# Mutating an antibody Fv against a phage protein

The target was a phage protein: MARYRKKPVEIEAVRWTEDEPMCKLVDFANGLVKLDDVDQEFTVYDRLHDTWVKFEYGDWILKGIQGEFYPCRNDVFESTYEAVDA

The starting Fv, with heavy (HC) and light (LC) chains each numbered sequentially, was: VH: QVQLQESGPGLVKPSETLSVTCTVSGGSISIIGYGWGWIRQPPGKGLEWIGSIYYNGSTDYNPSLKSRVTISVDTSKNQFSLKLSSVTAADTAVYYCARFMVDYLGRSPEFILLAADHWGQGTLVTVSS VL: DIQMTQSPSTLSASVGDSVTITCRASQSISNLLAWYQQKPGKAPKLLIYKASSLESGVPSRFSGSGSGTEFTLTISSLQPDDFATYYCQQAKSTSLTFGQGTKLEIK

Modelled complex:
């Protein structure tokens, strides 16, 4: 069985924090954020899966390499991503 | 880029209703995370917040004006409007519409207006016989 | 209502100076304060929100600080474009209030 190494990619992301209000996440996601009708939780639209994914305070919204948006918990984000020189 | 433009009569008679409409372009008025509001400035004086309407249709009004103020939305035209009843000369001012950044406090539906990040150019409304 | 009081009411300064404008709240507003710049005949422009967060496109010579009841706007290395009236605004209550304004004039 052949082995492969995944090519590294850089992505843009924004975290919902005290210093980053919800409107900045909404702008980052091109307005594709809404409250779920049933439980009044925030969701962001992931166009690759055609679904609205729930997120909460302290989560990240990531912009994938195909331009899709999706959330990520901070503990997962910190274990899988590192800051690029900026 | 979001832009706001006020329109309405520049002259209103005492005791009548002042009406101003704000047309929003470059963005949806229904967008979550923002509120839409009215601020006025009498000539040579400071700023007074009148009230705001949110994406979910709820409103907050300045207590000193609340009995006379109605703010409404027309999503089909991407507009929101101010009506101020029973006007007097004291209501003469430049009327600005503005977009307010909203912040949610944790998981609660409770939110606050932070600041107005976009303003219309303002329209002078004079109350005179 | 939360009353906002600015000082000074008028400030004279020269291009290249650094200036500080103070805003005081009648009760604690945490960090929920915004600063605006207004030039004659124009709408206010947002400079700072949440006491110290710089709005996009605002020059870095503008900075804000403070918490609780006392807040400052600092403008370093004044430019000709900075001569204007400045307002603070609290965001703690659902009844938003502004300070009375500080006019920054060229000396």
């Amino acid at each position: 069985m052949a082995r492969y190494r995944k090519k590294p990619v850089e992505i843009e992301a924004v975290r919902w924090t005290e210093d980053e209000p919800m409107c900045k996440l909404v702008d980052f996601a091109n307005g594709l954020v809404k409250l779920d009708d049933v439980d009044q939780e925030f969701t962001v639209y992931d166009r690759l899966h055609d679904t609205w994914v729930k997120f909460e305070y302290g989560d990240w919204i990531l912009k994938g390499i195909q331009g899709e948006f999706y959330p990520c918990r901070n503990d997962v984000f910190e274990s899988t991503y590192e800051a690029v020189d900026a | 880029q979001v832009q706001l433009q006020e329109s309405g009569p520049g002259l209103v008679k005492p005791s009548e209703t002042l009406s101003v409409t704000c047309t929003v372009s470059g963005g949806s008025i229904s967008i979550i995370g923002y509120g839409w509001g009215w601020i006025r400035q009498p000539p040579g004086k400071g700023l007074e917040w009148i009230g705001s309407i949110y994406y979910n249709g709820s409103t907050d009004y300045n207590p000193s004006l609340k009995s006379r103020v109605t703010i409404s939305v027309d999503t089909s035209k991407n507009q929101f409007s101010l009506k101020l009843s029973s006007v007097t000369a004291a209501d003469t001012a430049v009327y600005y519409c503005a977009r307010f950044m909203v912040d949610y406090l944790g998981r609660s539906p409770e939110f606050i207006l932070l600041a107005a990040d976009h303003w219309g150019q303002g329209t002078l409304v004079t109350v005179s016989s | 209502d939360i009353q906002m009081t600015q000082s000074p009411s008028t400030l004279s300064a020269s291009v290249g100076d650094s200036v500080t404008i103070t805003c005081r709240a009648s009760q604690s507003i945490s960090n929920l304060l915004a600063w605006y710049q207004q030039k004659p005949g124009k709408a206010p422009k947002l400079l700072i929100y949440k006491a110290s967060s710089l709005e996009s496109g605002v020059p870095s010579r503008f900075s804000g600080s403070g918490s609780g009841t006392e807040f400052t706007l600092t403008i370093s290395s004044l430019q000709p474009d900075d001569f204007a009236t400045y307002y603070c605004q609290q965001a703690k209550s659902t009844s938003l209030t502004f300070g009375q304004g500080t006019k920054l004039e060229i000396k």

All structures and effects on binding were predicted from modelled interfaces, and none was measured.

## HC I29V, V102G and P109L

This mutant was predicted to enhance affinity over the starting Fv. In CDR-H3, HC V102 had only grazed target P21, M22 and C23, whereas glycine made a main-chain hydrogen bond with the backbone of C23, in a target helix. Neighbouring HC D103 gained a bond to the backbone of target M22, suggesting that the loop sat closer.

HC L109 rested against target strand residues Q40 and F42, where proline had made no lasting contact. HC position 29, in CDR-H1, stayed out of the interface. The contributions could not be separated, and all three mutations went into the template, the best design so far.

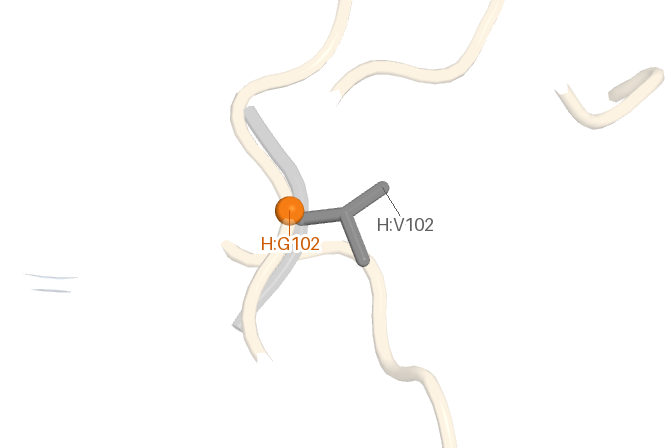
HC V102G, with the old side chain gray and the new orange; target residues, blue in the close-ups, are too distant to be drawn here. Only one of the repeated predictions is pictured each time, with dashes for its possible hydrogen bonds; the text counts only contacts that most of the models share.

## HC I32V and G102F

With these two changes, the predicted outcome was a decline in binding. In CDR-H1, HC I32 had spanned target V26, V33, K34, L35 and F42, but the shorter valine reached only K34 and F42. HC F102 lost the backbone bond to target C23 and offered little packing in return. HC Y55 picked up target L35, while LC Y49 came off target P21. Either mutation could have been responsible, and the template was kept.

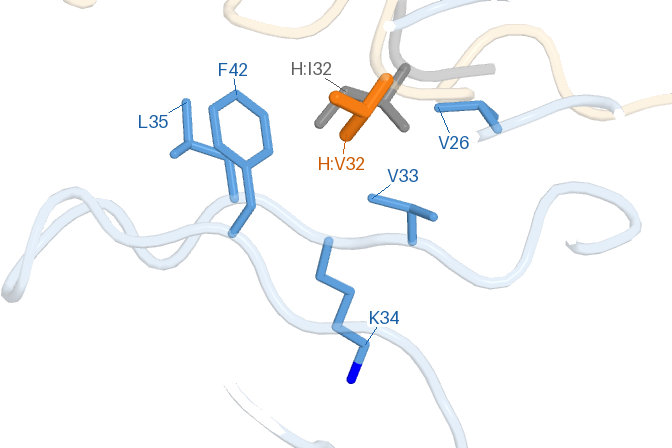
HC I32V beside target V26, V33, K34, L35 and F42.

## HC G102V and G106D, LC E55V

Once these mutations were introduced, the modelled interaction weakened. HC V102 lacked the backbone bond to target C23, and LC V55, in CDR-L2, could not replace the glutamate's salt bridge to target K24. HC D106 merely brushed target W16 and Y57, where glycine had made no stable contact. HC Y55 and L109 gained packing on target L35, but HC I32 slipped off V26 and K34. The lost polar bonds probably contributed, and nothing was carried forward.

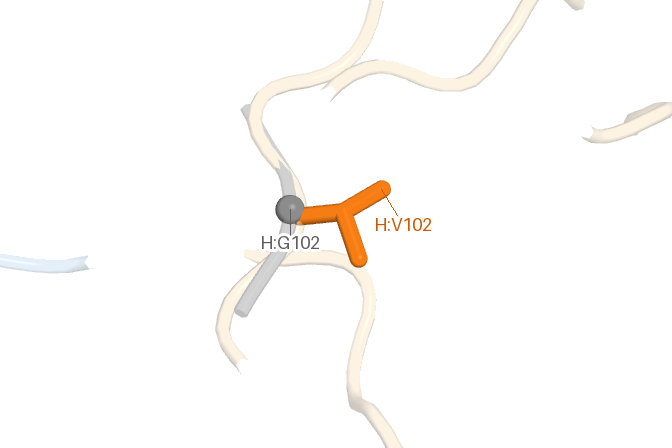
HC G102V, with no target residue near enough to be shown.

## HC Y54N, LC K50R

In silico, this pair raised affinity. LC K50, in CDR-L2, had hydrogen-bonded to the backbone of target loop residue E18. Arginine kept that bond and also packed against E18, as suits a long, positive side chain beside an acidic loop. HC position 54, in CDR-H2, had no persistent contact as either tyrosine or asparagine. The arginine offered the more visible explanation, although it was not tested alone. Both mutations joined the template.

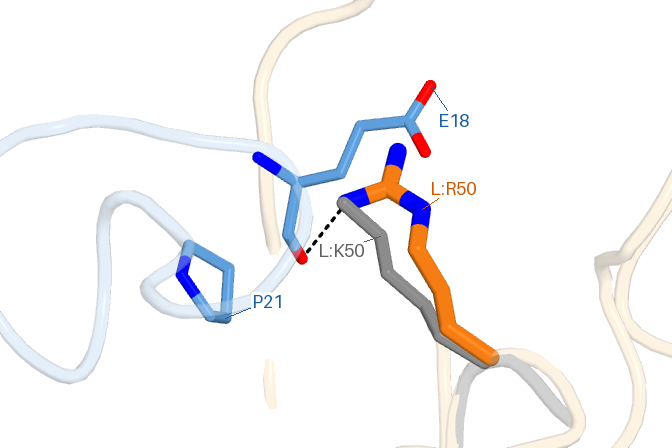
LC K50R beside target E18 and P21.

## HC L114F, LC R50A and E55P

Predicted binding deteriorated after these mutations. LC A50 was too short to keep the arginine's bond and packing at target E18, and LC P55 gave up the salt bridge to target K24. In CDR-H3, HC F114 lay against target P21 as leucine had, finding no new partner. The loss of both LC polar anchors was the likely cause, and the template stood.

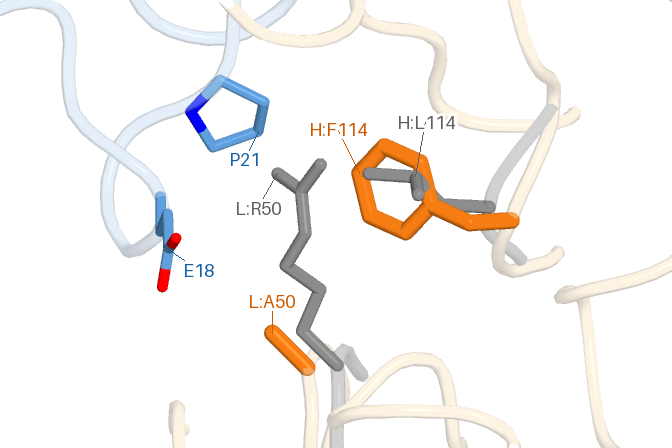
LC R50A and HC L114F with target E18 and P21.

## HC G102V and L109F

This pair was predicted to reduce affinity sharply, for reasons the contacts did not reveal. HC V102 kept the backbone bond to target C23 this time, and HC F109 retained target Q40 and F42 while adding L35 and E41. Touching more of the target evidently did not guarantee a better prediction. Neither mutation was retained.

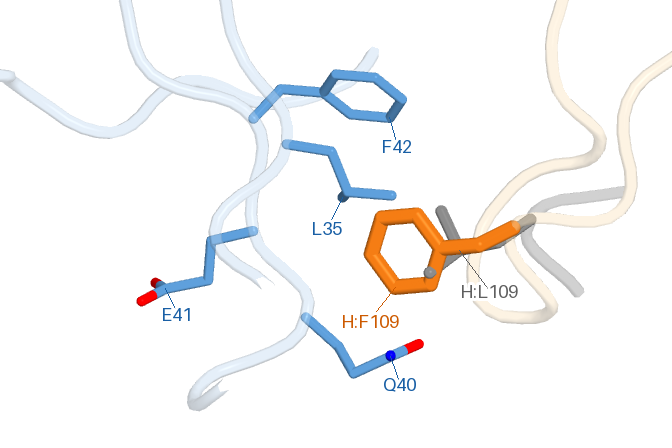
HC L109F against target L35, Q40, E41 and F42.

## HC M101H, G102V and L109R

These three CDR-H3 changes brought a steep decline in predicted binding. In the template, HC M101 had packed against target C23, HC G102 had bonded to its backbone, and HC L109 had covered target Q40 and F42. The mutant could not be placed reliably on the target, so its contacts were unknown. Replacing two hydrophobic side chains with polar ones while crowding the glycine site may have unseated the loop. The template was unchanged.

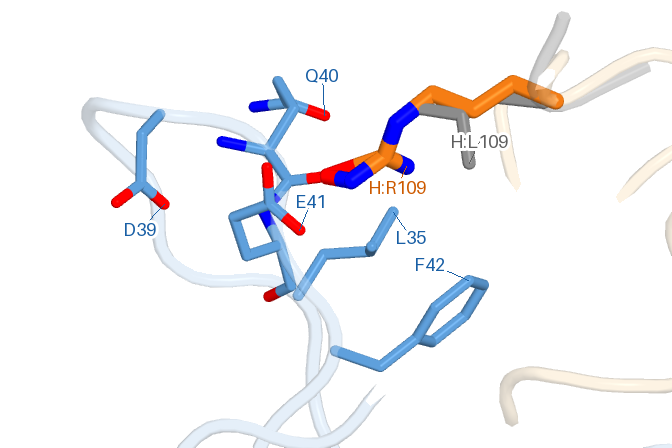
HC L109R with target L35, D39, Q40, E41 and F42.

## HC I32Y, Y34M and Y104M

With these mutations in place, the computed interaction became much weaker. HC Y32 lost the isoleucine's hold on target V26 and V33. HC M34 still touched target C23 but, lacking the tyrosine's ring and hydroxyl, lost the packing on D27 and the hydrogen bonds to D27 and the C23 backbone. HC M104 kept target F42 but released W16 and M22, and HC D103 lost its bond to W16.

Target D27 gained a salt bridge with HC R99, though it also came near the like charge of HC D117. Both loops appeared to fit less well, and the mutant was dropped.

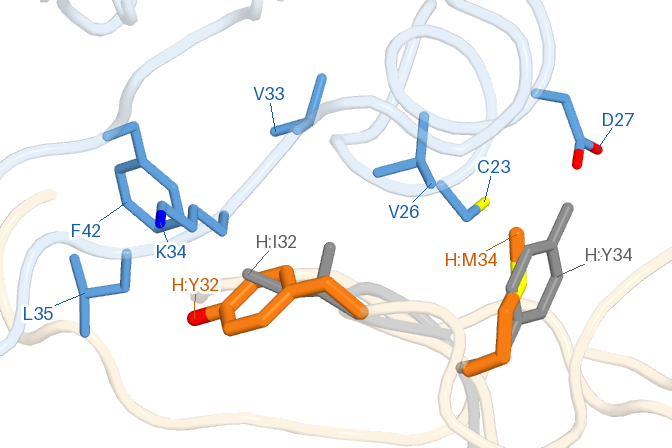
HC I32Y and Y34M among target C23, V26, D27, V33, K34, L35 and F42.

## HC I31T and D103P

In the model, this pair lowered affinity greatly. HC I31 had packed against V26 in the target helix, which the smaller, more polar threonine only skimmed. HC P103 stayed on target P21 but lost the aspartate's hydrogen bonds to W16 and the M22 backbone.

The bond from HC G102 to target C23 also went, as did the packing of HC Y104 on target W16 and LC R50 on target E18, although HC R107 reached target Y57. Proline may have distorted CDR-H3 as well as removing a hydrogen-bonding group. The template was kept.

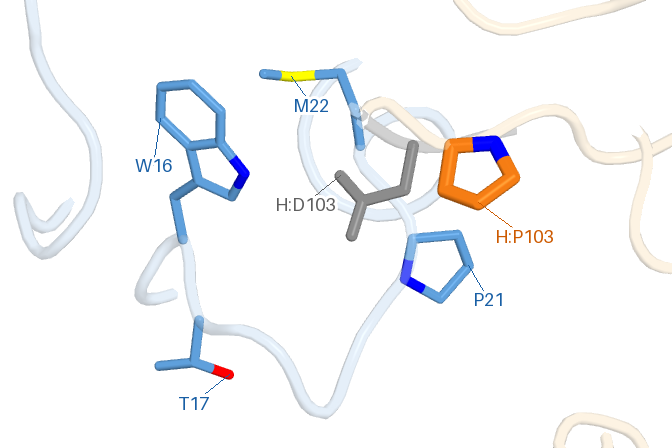
HC D103P beside target W16, T17, P21 and M22.

## LC R50K and S53T

Modelled binding worsened after these two conservative mutations. LC K50 preserved the bond to the target E18 backbone but not the arginine's packing. LC T53 lost the serine's hydrogen bond to target D19, perhaps because the added methyl group reoriented the hydroxyl. Farther away, HC D103 lost its bond to target W16 and HC R107 gained contact with target Y57. The template retained arginine and serine.

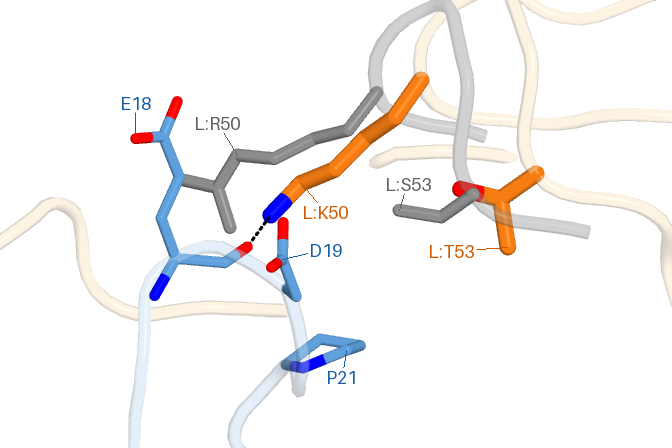
LC R50K and S53T with target E18, D19 and P21.

## HC G33L and G102V, LC Y49K

This combination was predicted to be strongly affinity-reducing. HC G33 had sat just within reach of target M22 and C23, and HC G102 had bonded to the C23 backbone. Framework residue LC Y49 had packed against target P21 and bonded to the D19 backbone. No dependable binding geometry emerged for the mutant, so crowding at the two glycine sites and loss of the tyrosine's contacts were only possible causes. None of the mutations was kept.

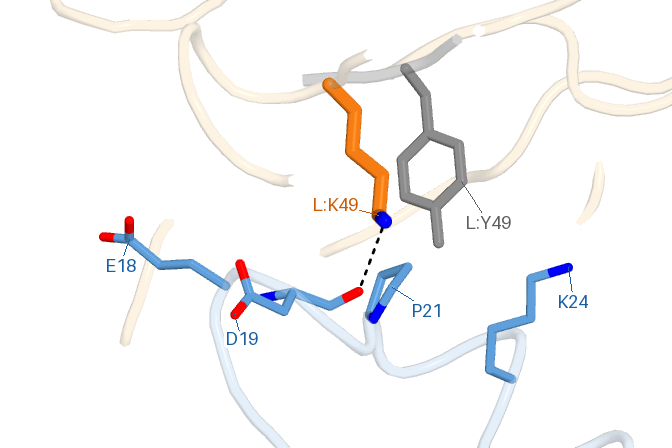
LC Y49K with target E18, D19, P21 and K24.

## HC G33A and L109Y

When these two changes were made, the predicted outcome was an improvement. The methyl group of HC A33 turned glycine's glancing approach to target M22 and C23 into real packing, apparently filling a small gap against the helix. HC Y109 kept the leucine's contacts with target Q40 and F42 and extended to W16, whose indole is a good partner for an aromatic ring. Either or both could have helped, and both entered the template.

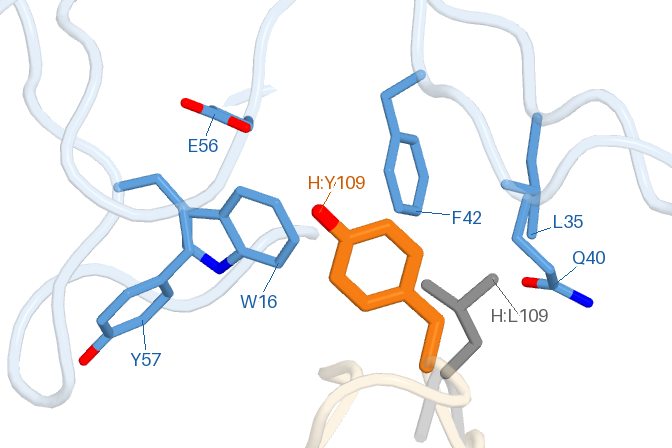
HC L109Y among target W16, L35, Q40, F42, E56 and Y57.

## HC A33L and Y104W

Once both side chains were enlarged, the predicted interaction weakened markedly. HC L33 added target V26 to the alanine's contacts, while HC W104 kept target M22, L35 and F42 but lost W16. HC D103 also lost its bond to target W16, and HC Y109 came away from W16 and F42. The extra bulk plausibly displaced CDR-H3, and a new bond from LC Y49 to target E20 did not compensate. The template stayed as it was.

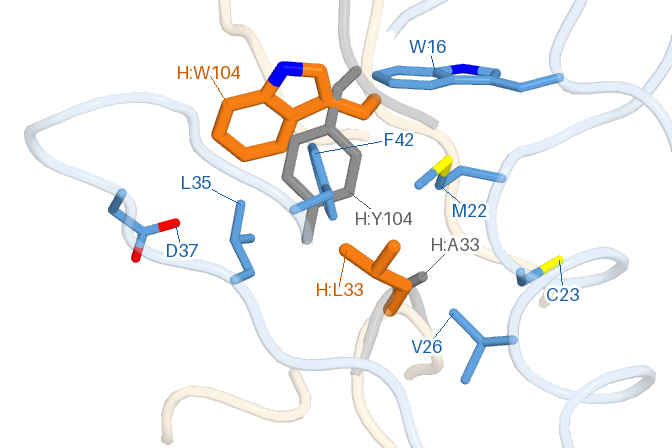
HC Y104W and A33L with target W16, M22, C23, V26, L35, D37 and F42.

## HC Y34D and Y109A, LC Y49F

By computation, this mutant had lower affinity. HC Y34 had packed against target C23 and D27 and hydrogen-bonded to D27, whereas aspartate set a negative charge beside that carboxylate. HC R99 formed a salt bridge to target D27 but also approached the positive K24, and HC I31 gained target G31.

HC A109 gave up the tyrosine's packing, leaving a faint touch on target Q40. LC F49 still lay against target D19 and P21 but had no hydroxyl for the D19 backbone. Each mutation thus removed an interaction, and none was adopted.

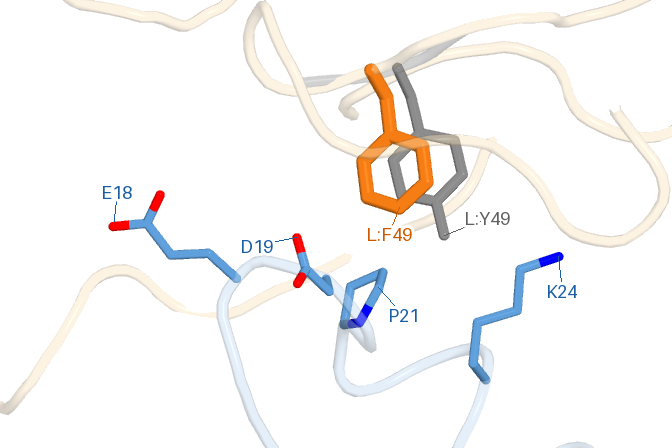
LC Y49F beside target E18, D19, P21 and K24.

## HC Y55W, G102D and Y109F

Predicted binding deteriorated severely after these mutations. In CDR-H2, HC W55 packed against target L35, which tyrosine had hardly reached. However, HC D102 lost the backbone bond to target C23, and HC F109 no longer held target W16, Q40 or F42.

HC A33, D103 and Y104 lost contacts with target M22, W16 and L35, respectively, while HC I31, I32 and F111 gained packing. This suggested a rearranged CDR-H3, so the missing hydroxyl at HC 109 could not be blamed alone. The template was retained.

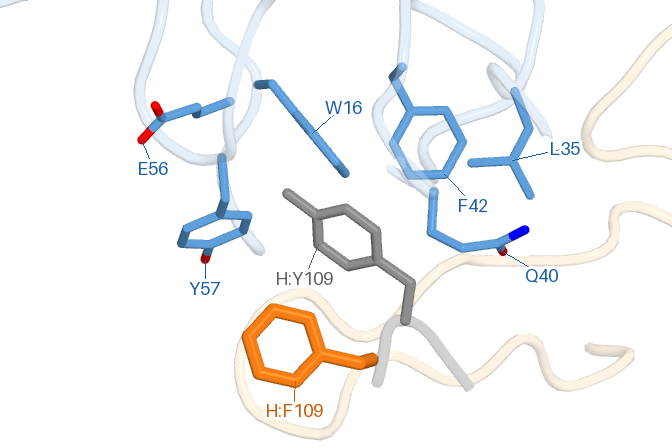
HC Y109F with target W16, L35, Q40, F42, E56 and Y57.

## The design with HC I29V, G33A, Y54N, V102G and P109Y, and LC K50R

The best design carried these six mutations. Its interface was modelled with confidence, and it was predicted to bind far better than the starting Fv.

Its sequence was: VH: QVQLQESGPGLVKPSETLSVTCTVSGGSVSIIAYGWGWIRQPPGKGLEWIGSINYNGSTDYNPSLKSRVTISVDTSKNQFSLKLSSVTAADTAVYYCARFMGDYLGRSYEFILLAADHWGQGTLVTVSS VL: DIQMTQSPSTLSASVGDSVTITCRASQSISNLLAWYQQKPGKAPKLLIYRASSLESGVPSRFSGSGSGTEFTLTISSLQPDDFATYYCQQAKSTSLTFGQGTKLEIK

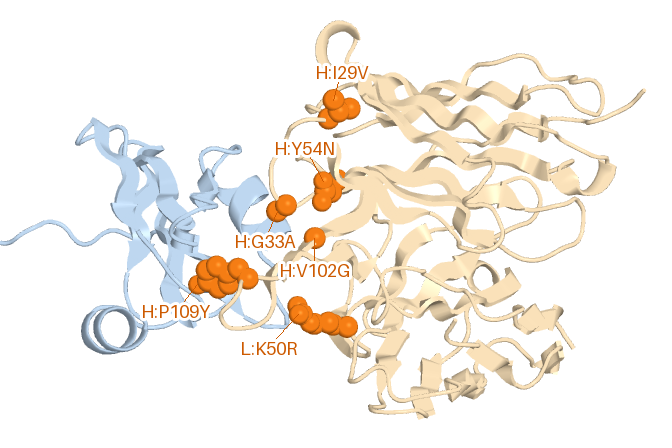
The final complex, with the target pale blue, the Fv pale orange and the side chains that differ from the start as orange spheres.

Against the target helix, the predictions favored small residues: alanine at HC 33, on M22 and C23, and glycine at HC 102, bonded to the C23 backbone. Every mutant that replaced this glycine fared worse, though always alongside other mutations. Around them, the favored design placed hydrophobic HC I31, I32 and M101 over target C23, V26 and the V33–L35 strand, and HC Y104 and Y109 on target W16 and F42.

The preferred polar partners were HC Y34 for target D27 and HC D103 for target W16 and the M22 backbone. LC N31 and R50 held target E18, LC Y49 and S53 held target D19, and acidic LC E55 paired with target K24.

As far as combined mutations could show, the predictions argued against bulk at HC 33 and 102, proline at HC 103, reshaping HC I32 or Y104, a negative charge beside target D27, and stripping the LC of its hydrogen bonds and salt bridge.